Antibody Fv design against an Actinomycetes thioesterase

Target thioesterase: MSETTQIKRARRQRPTLPTLAELDELGAVVTMPAPPEWEDLNGHVNVTHHYGFHFKILHKSFQNLGIDGDYINQHQLSTFTVEQHLSFNSEVLIGQEVSGHFRLLDRNSKLLHGICFMANRETGQIASVIEFIEAHVDLKTRRTAGWHPDLAEIVDGVLTKHRQLSWEAPLSGSMGLH

Starting Fv, numbered sequentially along each chain: VH: QVQLVQSGAEVKKPGASVKVSCKASGYTITDSSMSWVRQAPGQGLEWMGVIFKGGYIKYAQKLQGRVTMTTDTSTSTAYMELRSLRSDDTAVYYCARAISLSMAVWGQGTTVTVSS VL: DIQMTQSPSSLSASVGDRVTITCRASEDISDFFSWYQQKPGKAPKLLIYAADKLETGVPSRFSGSGSGTDFTLTISSLQPEDFATYYCQQTYSYRTFGQGTKLEIK

Predicted complex (target, then binder):
Amino acid sequence: MSETTQIKRARRQRPTLPTLAELDELGAVVTMPAPPEWEDLNGHVNVTHHYGFHFKILHKSFQNLGIDGDYINQHQLSTFTVEQHLSFNSEVLIGQEVSGHFRLLDRNSKLLHGICFMANRETGQIASVIEFIEAHVDLKTRRTAGWHPDLAEIVDGVLTKHRQLSWEAPLSGSMGLH
Amino acid sequence: QVQLVQSGAEVKKPGASVKVSCKASGYTITDSSMSWVRQAPGQGLEWMGVIFKGGYIKYAQKLQGRVTMTTDTSTSTAYMELRSLRSDDTAVYYCARAISLSMAVWGQGTTVTVSS
Amino acid sequence: DIQMTQSPSSLSASVGDRVTITCRASEDISDFFSWYQQKPGKAPKLLIYAADKLETGVPSRFSGSGSGTDFTLTISSLQPEDFATYYCQQTYSYRTFGQGTKLEIK
């Protein structure tokens, strides 16, 4: 591997994070104080609860796109996580208010690429970030399936809106759709 | 109990507009999609459009440009406005709560008569 | 546009008969398909969703089958309250109703 390739990968491991004002252009899908049960031995939110909060962001965001319990139960179509990259950038203390934000990046006929943010409202810092790839799956066959046309239109509308944002998503550099 | 209650009958002249209301109770109106369907006298059902739970709106191609669908969450009321009315817009207009993609709960219907 | 063709347009049957109504989609719509019943002066009522799933409160004599392009509604033993007009609907791309099937007492 060349020195240029190694340097390029190293630079991409520390992308510029958005400000709270930039994140607020997305709106928040969830806002809550960090509850006591999230505490680790040091009085900070445990890393597993960072992940749990990101799952809450993803779950609520997919419901808003139309992938909810009724869609899944009626048609046996859902989403499976294919790939995630979780990064931790700053701490959250118990009782601090956190907000979750969801940005779509791309889609193809069966996959969705996006990024979720956990923001600390009291410090103004991004606590953690998940970049993800999710697959639309037929639960009867357990194989990928094409999006319902309504879902594809909704996702494309959100993508158009999110691509007009003034800030670059802090990508891991290791994920993408083809 | 989920219920959809629509506004009363309307008589309009060609070229006018009509706005039909649909008050939802027994659920949060933004938790489900709302479709509008009409039925001309002696005819079948015609789908007019849908407002999805996330706020995206899709209109039947035939009606694009003449119809506007909105939701007022503070009053739990959906609205359908049809403009530039013609005599063939005479119909019963229904709102229907869609659960996923199927219209599970229907309003009682609103008769709109467009007389020349 | 996906067109839905219902057959027959009307039929006469007696109480106790087994009745079959069919609907064909102009293209593959998977299971994005529903059946509705409508009585005169009333709003339609959902019977079957996702091609073969019975809506809550609908009698078990109603059943749906099919996937893709060909769909069937069956009433196993016709009752007096089943005389109505039946509509199929696709929910894959836009929404399209069939033209209806009027079921009358013989």
């Amino acid at each position: 591997m060349s020195e240029t390739t190694q340097i390029k990968r190293a630079r991409r491991q520390r992308p510029t994070l958005p400000t709270l004002a930039e994140l607020d252009e997305l709106g928040a899908v969830v806002t809550m104080p960090a509850p006591p049960e999230w505490e680790d031995l040091n009085g900070h939110v445990n890393v597993t609860h960072h992940y749990g909060f990101h799952f809450k962001i993803l779950h609520k965001s997919f419901q808003n796109l139309g992938i909810d319990g009724d869609y899944i139960n009626q048609h046996q179509l859902s989403t499976f996580t294919v790939e995630q990259h979780l990064s931790f950038n700053s701490e959250v203390l118990i009782g601090q208010e956190v907000s979750g934000h969801f940005r779509l990046l791309d889609r193809n006929s069966k996959l969705l690429h996006g990024i979720c943010f956990m923001a600390n409202r009291e410090t103004g810092q991004i606590a953690s970030v998940i970049e993800f790839i999710e697959a639309h799956v037929d639960l009867k066959t357990r194989r990928t399936a094409g999006w319902h046309p309504d879902l594809a239109e909704i996702v494309d509308g959100v993508l158009t809106k999110h691509r007009q944002l003034s800030w670059e998503a802090p990508l891991s550099g290791s994920m993408g759709l083809h | 109990q989920v219920q959809l209650v629509q506004s009363g009958a309307e008589v309009k002249k060609p070229g006018a507009s009509v706005k039909v209301s649909c008050k939802a109770s027994g659920y949060t109106i933004t938790d489900s999609s709302m479709s509008w369907v009409r039925q001309a006298p002696g005819q079948g059902l015609e789908w007019m459009g849908v407002i999805f739970k996330g706020g995206y709106i899709k209109y039947a191609q035939k009606l694009q440009g003449r119809v506007t669908m909105t939701t007022d969450t503070s009053t739990s009321t959906a609205y359908m406005e049809l403009r530039s009315l013609r005599s063939d817009d005479t119909a019963v207009y229904y709102c229907a709560r869609a659960i996923s993609l199927s219209m599970a709960v229907w309003g009682q219907g609103t008769t709109v008569t467009v007389s020349s | 546009d996906i067109q839905m063709t219902q057959s027959p347009s009307s039929l006469s049957a007696s109480v106790g008969d087994r009745v079959t109504i069919t609907c064909r989609a102009s293209e593959d719509i998977s299971d994005f398909f529903s059946w509705y019943q409508q009585k005169p002066g009333k709003a339609p009522k959902l019977l079957i969703y996702a091609a073969d799933k019975l809506e809550t409160g609908v009698p078990s004599r109603f059943s749906g089958s099919g996937s893709g392009t060909d769909f069937t509604l069956t009433i196993s033993s016709l009752q007096p309250e089943d005389f109505a007009t039946y509509y199929c609907q696709q929910t894959y791309s836009y929404r399209t109703f069939g033209q209806g099937t009027k079921l009358e007492i013989k």

All structures here were computed, and the effect of each swap was inferred from those predictions rather than measured.

Round 1. Leucine went in place of VL Phe32 (CDR-L1), which lay against target His75, Leu77 and His148, and phenylalanine in place of VL Tyr92 (CDR-L3), which touched Pro149 and made a backbone hydrogen bond to His148. The pair scored far below the start. No reliable pose emerged, leaving the cause open.

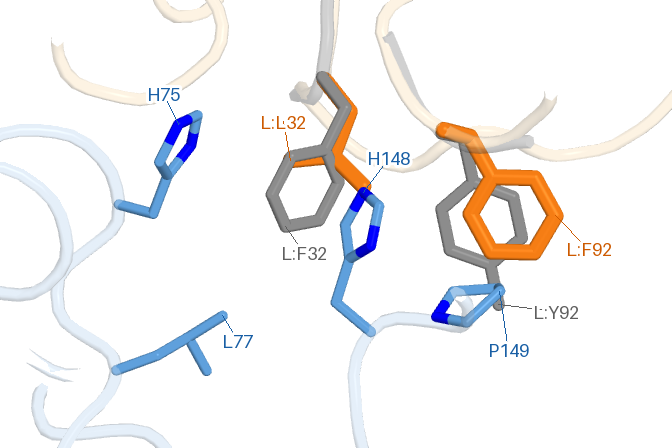
Swaps to VL Leu32 and Phe92, overlaid on the earlier pose near target His75, Leu77, His148 and Pro149, with old side chains gray, new ones orange and the target blue. The close-ups each come from a single predicted structure, whose polar contacts are dashed; the description keeps to bonds found in a majority of the models.

Round 2. Leucine replaced VH Phe52 (CDR-H2), which rested on target Asp150 and Ile154, and glycine replaced VL Asp31 (CDR-L1), a hydrogen-bond partner of His75. This was predicted to be highly damaging. The binder's placement became uncertain, perhaps because both swaps trimmed contacting side chains.

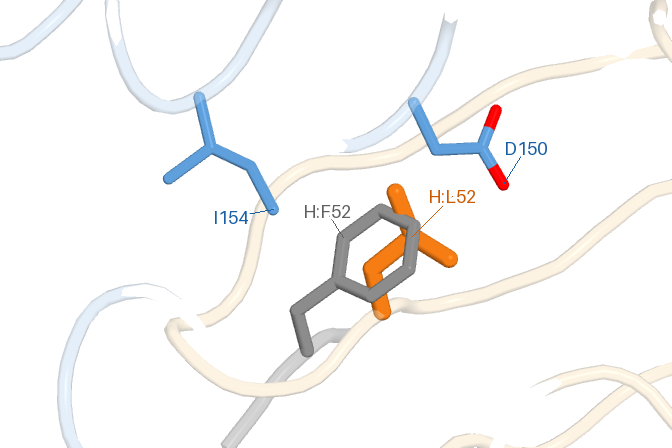
Leucine in place of VH Phe52, beside target Asp150 and Ile154.

Round 3. In CDR-H3, tyrosine replaced VH Leu101, which contacted target His148, and glycine replaced VH Ser102, which grazed Gln74. The result was computed to be strongly unfavorable, with no dependable pose to show why.

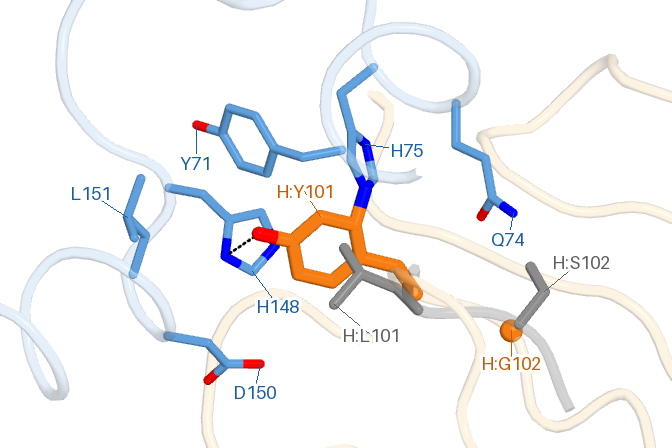
Swaps to VH Tyr101 and Gly102, near target Tyr71, Gln74, His75 and His148.

Round 4. Isoleucine went in place of VH Gly54 (CDR-H2), which only brushed target Asn64, and phenylalanine in place of VH Leu101, the His148 contact. The variant scored above the start and became the current lead. Ile54 met Asn64 and Ile154, while Phe101 spread across Tyr71, His75, His148 and Asp150. VH Lys53 also gained a hydrogen bond to the Gln63 backbone. Both larger side chains probably buried more surface, though their contributions were not separated.

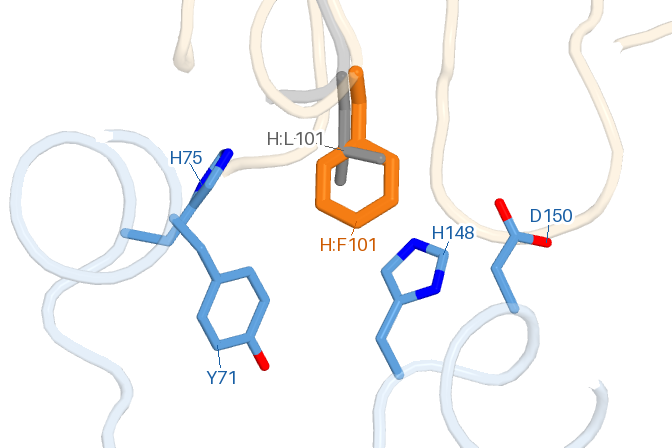
Phenylalanine in place of VH Leu101, among target Tyr71, His75, His148 and Asp150.

Round 5. Aspartate replaced VH Thr30 (CDR-H1), which had no persistent contact, and tyrosine replaced VH Lys53 (CDR-H2), which bonded to the target Gln63 backbone, touched Asn64 and formed a salt bridge with Asp68. The design fell far below the current lead. Tyr53 lay on Asn64 and Gly66 but made neither polar interaction, a likely cost beside an acidic residue.

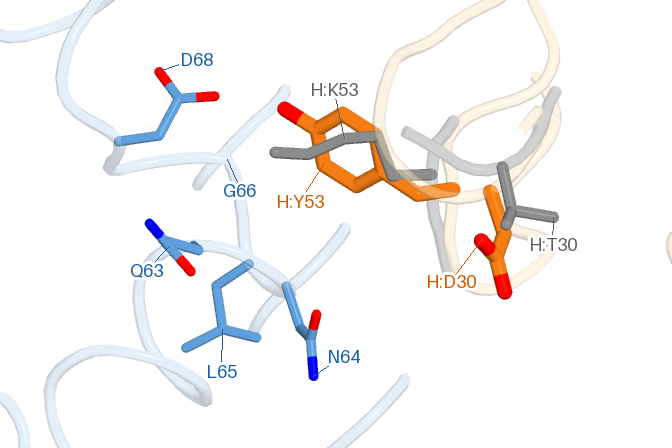
Swaps to VH Asp30 and Tyr53, with target Gln63, Asn64, Gly66 and Asp68.

Round 6. Leucine went in place of VH Ile54, which touched target Asn64 and Ile154, and lysine in place of VH Ile99 (CDR-H3), which sat against Asp70. The pair was predicted to be advantageous and was carried forward as the current lead. Leu54 contacted Asn64 and Leu65. Lys99 stayed on Asp70, where positive charge plausibly helped, and added a backbone hydrogen bond to Gln74. VH Tyr56 traded its Glu153 contacts for hydrogen bonds to the backbone of Gly157 and Val158.

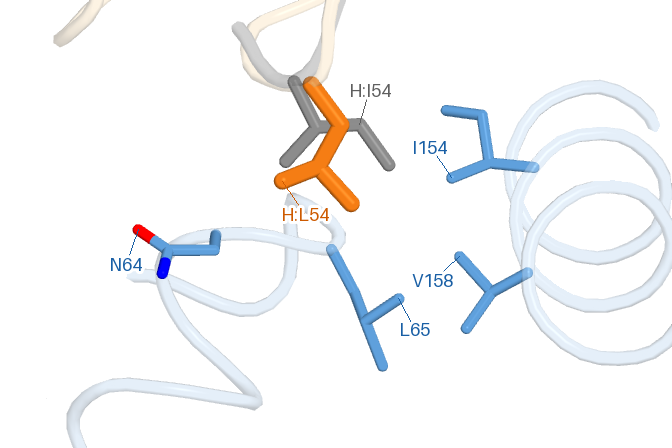
Leucine in place of VH Ile54, near target Asn64, Leu65 and Ile154.

Round 7. Isoleucine returned in place of VH Leu54, which touched target Asn64 and Leu65, and glutamine replaced VL Glu55 (CDR-L2), which made no lasting contact. This scored below the current lead. Ile54 exchanged Leu65 for Ile154. With VL Gln55 still off the interface, the likelier explanation was that leucine, branching farther from the backbone, fitted better.

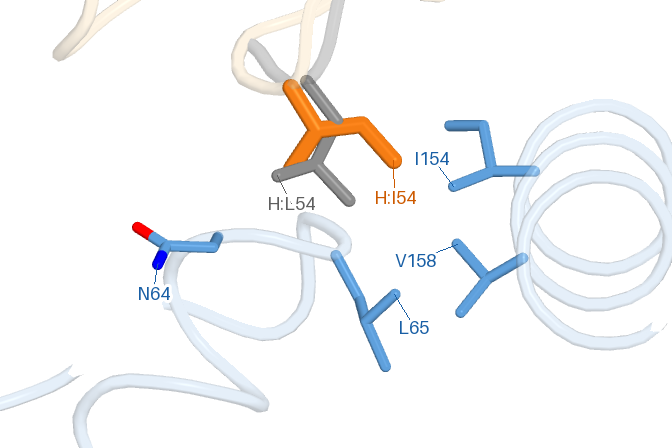
Isoleucine in place of VH Leu54, near target Asn64, Leu65 and Ile154.

Round 8. Tyrosines replaced VH Lys58 (CDR-H2), salt-bridged to target Asp150 and Glu153, and VL Arg95 (CDR-L3), salt-bridged to Asp150. The prediction was highly unfavorable and gave no settled pose. Removing both positive charges probably left this acidic patch without partners.

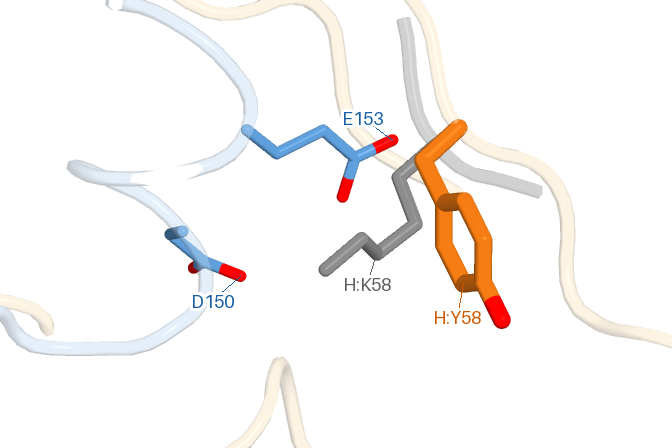
Tyrosine in place of VH Lys58, overlaid on the earlier pose beside target Asp150 and Glu153.

Round 9. Valine replaced VH Leu54, the contact for target Asn64 and Leu65, and leucine replaced VH Phe101, which spanned Tyr71, His75, His148 and Asp150. Together they were predicted to be very damaging. Val54 kept only Asn64, Leu101 kept only His148, and VH Tyr56 lost its bonds to the target backbone. The smaller side chains apparently underfilled their sites.

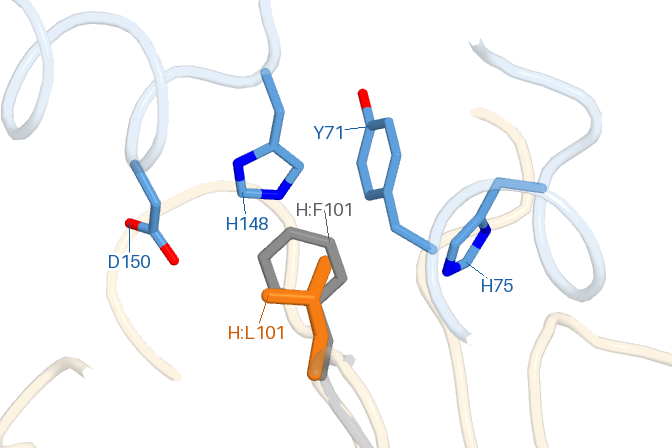
Leucine in place of VH Phe101, among target Tyr71, His75, His148 and Asp150.

Round 10. Isoleucine again displaced VH Leu54 from target Asn64 and Leu65, now with arginine in place of VH Lys58, the partner of Asp150 and Glu153. The variant scored far below the current lead. Arg58 kept both salt bridges, but Ile54 missed Leu65 and VH Tyr56 lost its packing against Ile154 and Val158. The steeper drop than in round 7 suggested that arginine's bulk added a cost.

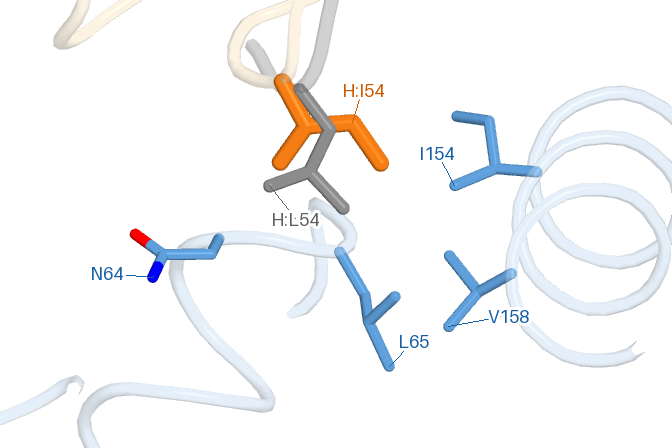
Isoleucine in place of VH Leu54, with target Asn64, Leu65, Ile154 and Val158.

Round 11. Alanine replaced VH Ser33 (CDR-H1), which had no consistent contact, and arginine replaced VH Lys99, which touched target Asp70 and bonded to Gln74. The pair was predicted to be tolerated, scoring about level, and was not kept. Arg99 retained Asp70 without the Gln74 bond, so that bond seemed dispensable.

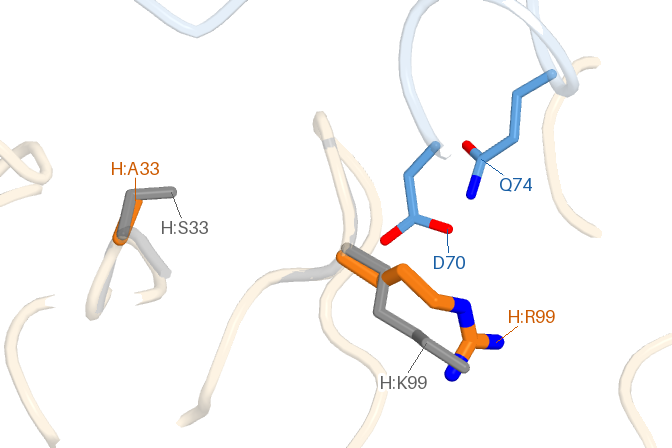
Swaps to VH Ala33 and Arg99, with target Asp70 and Gln74.

Round 12. Leucines went in place of VH Tyr56 (CDR-H2), which lay along target Ile154, Gly157 and Val158, and VH Ser100 (CDR-H3), which touched Asp70. This was computed to be strongly unfavorable. Leu100 added Tyr71 and Gln74, while Leu56 reached only Glu153 and Ile154. Losing the tyrosine's hydrogen bonds may have outweighed the extra packing, or Leu100 may have crowded its site.

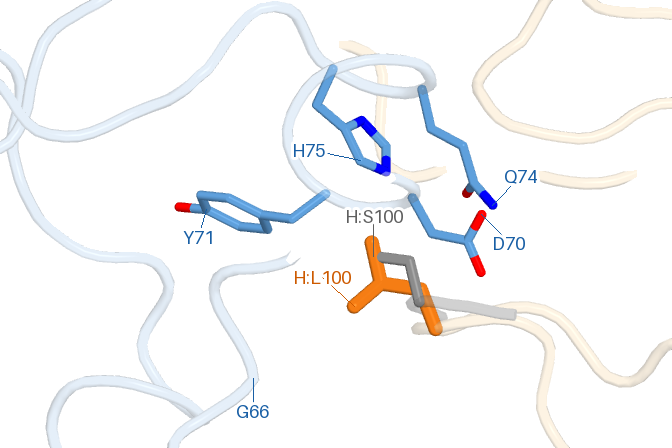
Leucine in place of VH Ser100, near target Asp70, Tyr71 and Gln74.

Round 13. Valine replaced VH Phe52, which covered target Asp150 and Ile154, and threonine replaced VH Leu54, which met Asn64 and Leu65. The design scored far below the current lead. Val52 scarcely reached Ile154, Thr54 held only Asn64, and VH Tyr56 shifted back to Glu153. Both replacements were probably too short.

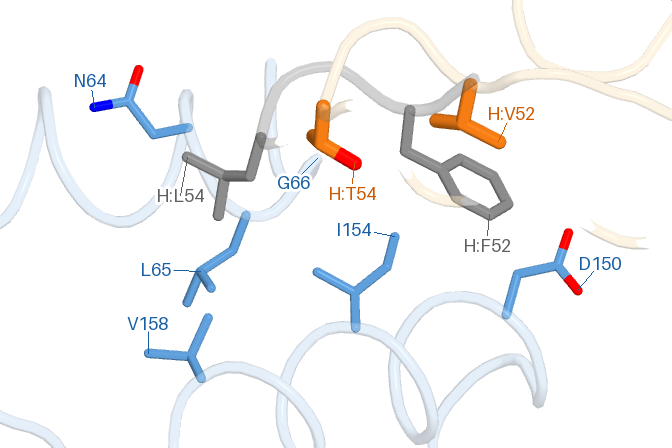
Swaps to VH Val52 and Thr54, near target Asn64, Leu65, Asp150 and Ile154.

Round 14. Leucine took over from VH Phe52 at target Asp150 and Ile154, and histidine from VH Leu54 at Asn64 and Leu65. A large unfavorable change was computed. Leu52 kept both contacts, and His54 bonded to the Asn64 backbone but missed Leu65. A polar bond may have been a poor substitute for hydrophobic packing, though the lost VH Phe52 ring could also have mattered.

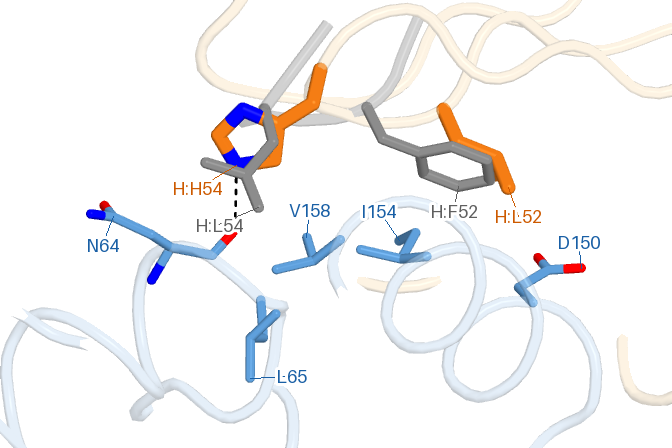
Swaps to VH Leu52 and His54, near target Asn64, Leu65, Asp150 and Ile154.

Round 15. Serine replaced VH Leu54, beside target Asn64 and Leu65, and proline replaced VL Asp31, which touched and hydrogen-bonded to His75. The swaps were predicted to be severely damaging. Both new residues made only glancing contact, and VH Tyr56 again left the target backbone for Glu153. A new bond from VH Ser100 to His75 apparently could not compensate.

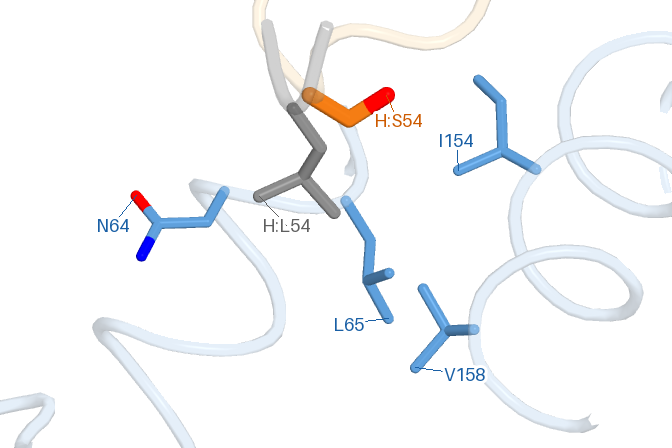
Serine in place of VH Leu54, near target Asn64, Leu65 and Ile154.

Round 16. Glutamine went in place of VL Tyr49, a framework residue against target Gln74, and leucine in place of VL Thr91 (CDR-L3), whose backbone bonded to His148. The variant scored about the same, and the current lead stood. Gln49 kept the Gln74 contact and added a hydrogen bond. Leu91 preserved the His148 bond, presumably because it needed no particular side chain.

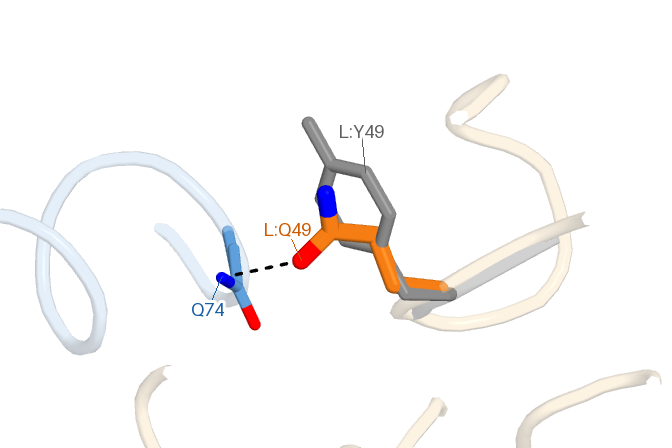
Glutamine in place of VL Tyr49, beside target Gln74.

Round 17. Phenylalanine replaced VL Tyr49, next to target Gln74, and leucine replaced VL Arg95, the salt-bridge partner of Asp150. This scored below the current lead. Phe49 still met Gln74, whereas Leu95 hardly reached Asp150, making the lost charge pair the likelier cause.

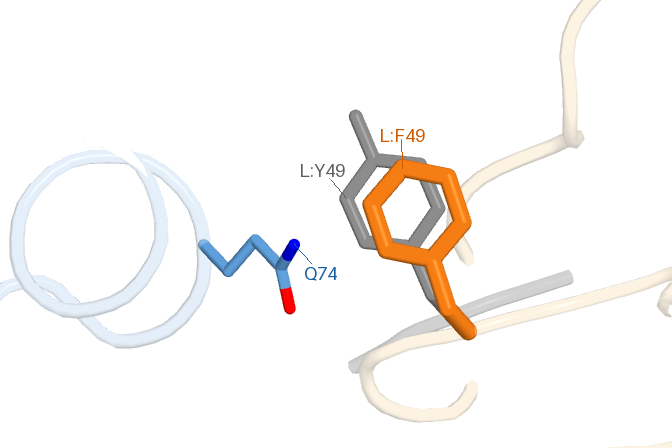
Phenylalanine in place of VL Tyr49, beside target Gln74.

The best design came from round 6 and carried VH Leu54, Lys99 and Phe101. It scored far above the start, with a confidently predicted interface.

Final sequence: VH: QVQLVQSGAEVKKPGASVKVSCKASGYTITDSSMSWVRQAPGQGLEWMGVIFKLGYIKYAQKLQGRVTMTTDTSTSTAYMELRSLRSDDTAVYYCARAKSFSMAVWGQGTTVTVSS VL: DIQMTQSPSSLSASVGDRVTITCRASEDISDFFSWYQQKPGKAPKLLIYAADKLETGVPSRFSGSGSGTDFTLTISSLQPEDFATYYCQQTYSYRTFGQGTKLEIK

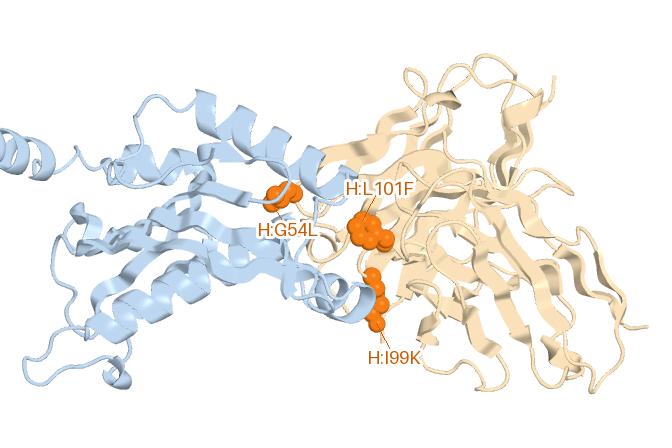
The final complex, with the target pale blue, the binder pale orange and side chains that differ from the start as orange spheres.

Since every round paired two swaps, preferences at single positions remain inferences. The predictions favor positive charges facing the target's acidic residues: VH Lys53 at Asp68, VH Lys58 at Asp150 and Glu153, VL Arg95 at Asp150, and lysine or arginine at VH 99 beside Asp70. They favor leucine at VH 54, the only residue tried there that reached target Leu65. Aromatic rings carried much of the rest: VH Phe52 on Ile154, VH Tyr56 bonding to the backbone of Gly157 and Val158, and VH Phe101 and VL Phe32 against His75 and His148. VL Asp31 supplied a hydrogen bond to His75, while VL 49 and 91 had room for change. The predictions argue against neutralizing the salt bridges, shrinking the aromatic side chains just named, or putting short, polar or beta-branched residues at VH 54.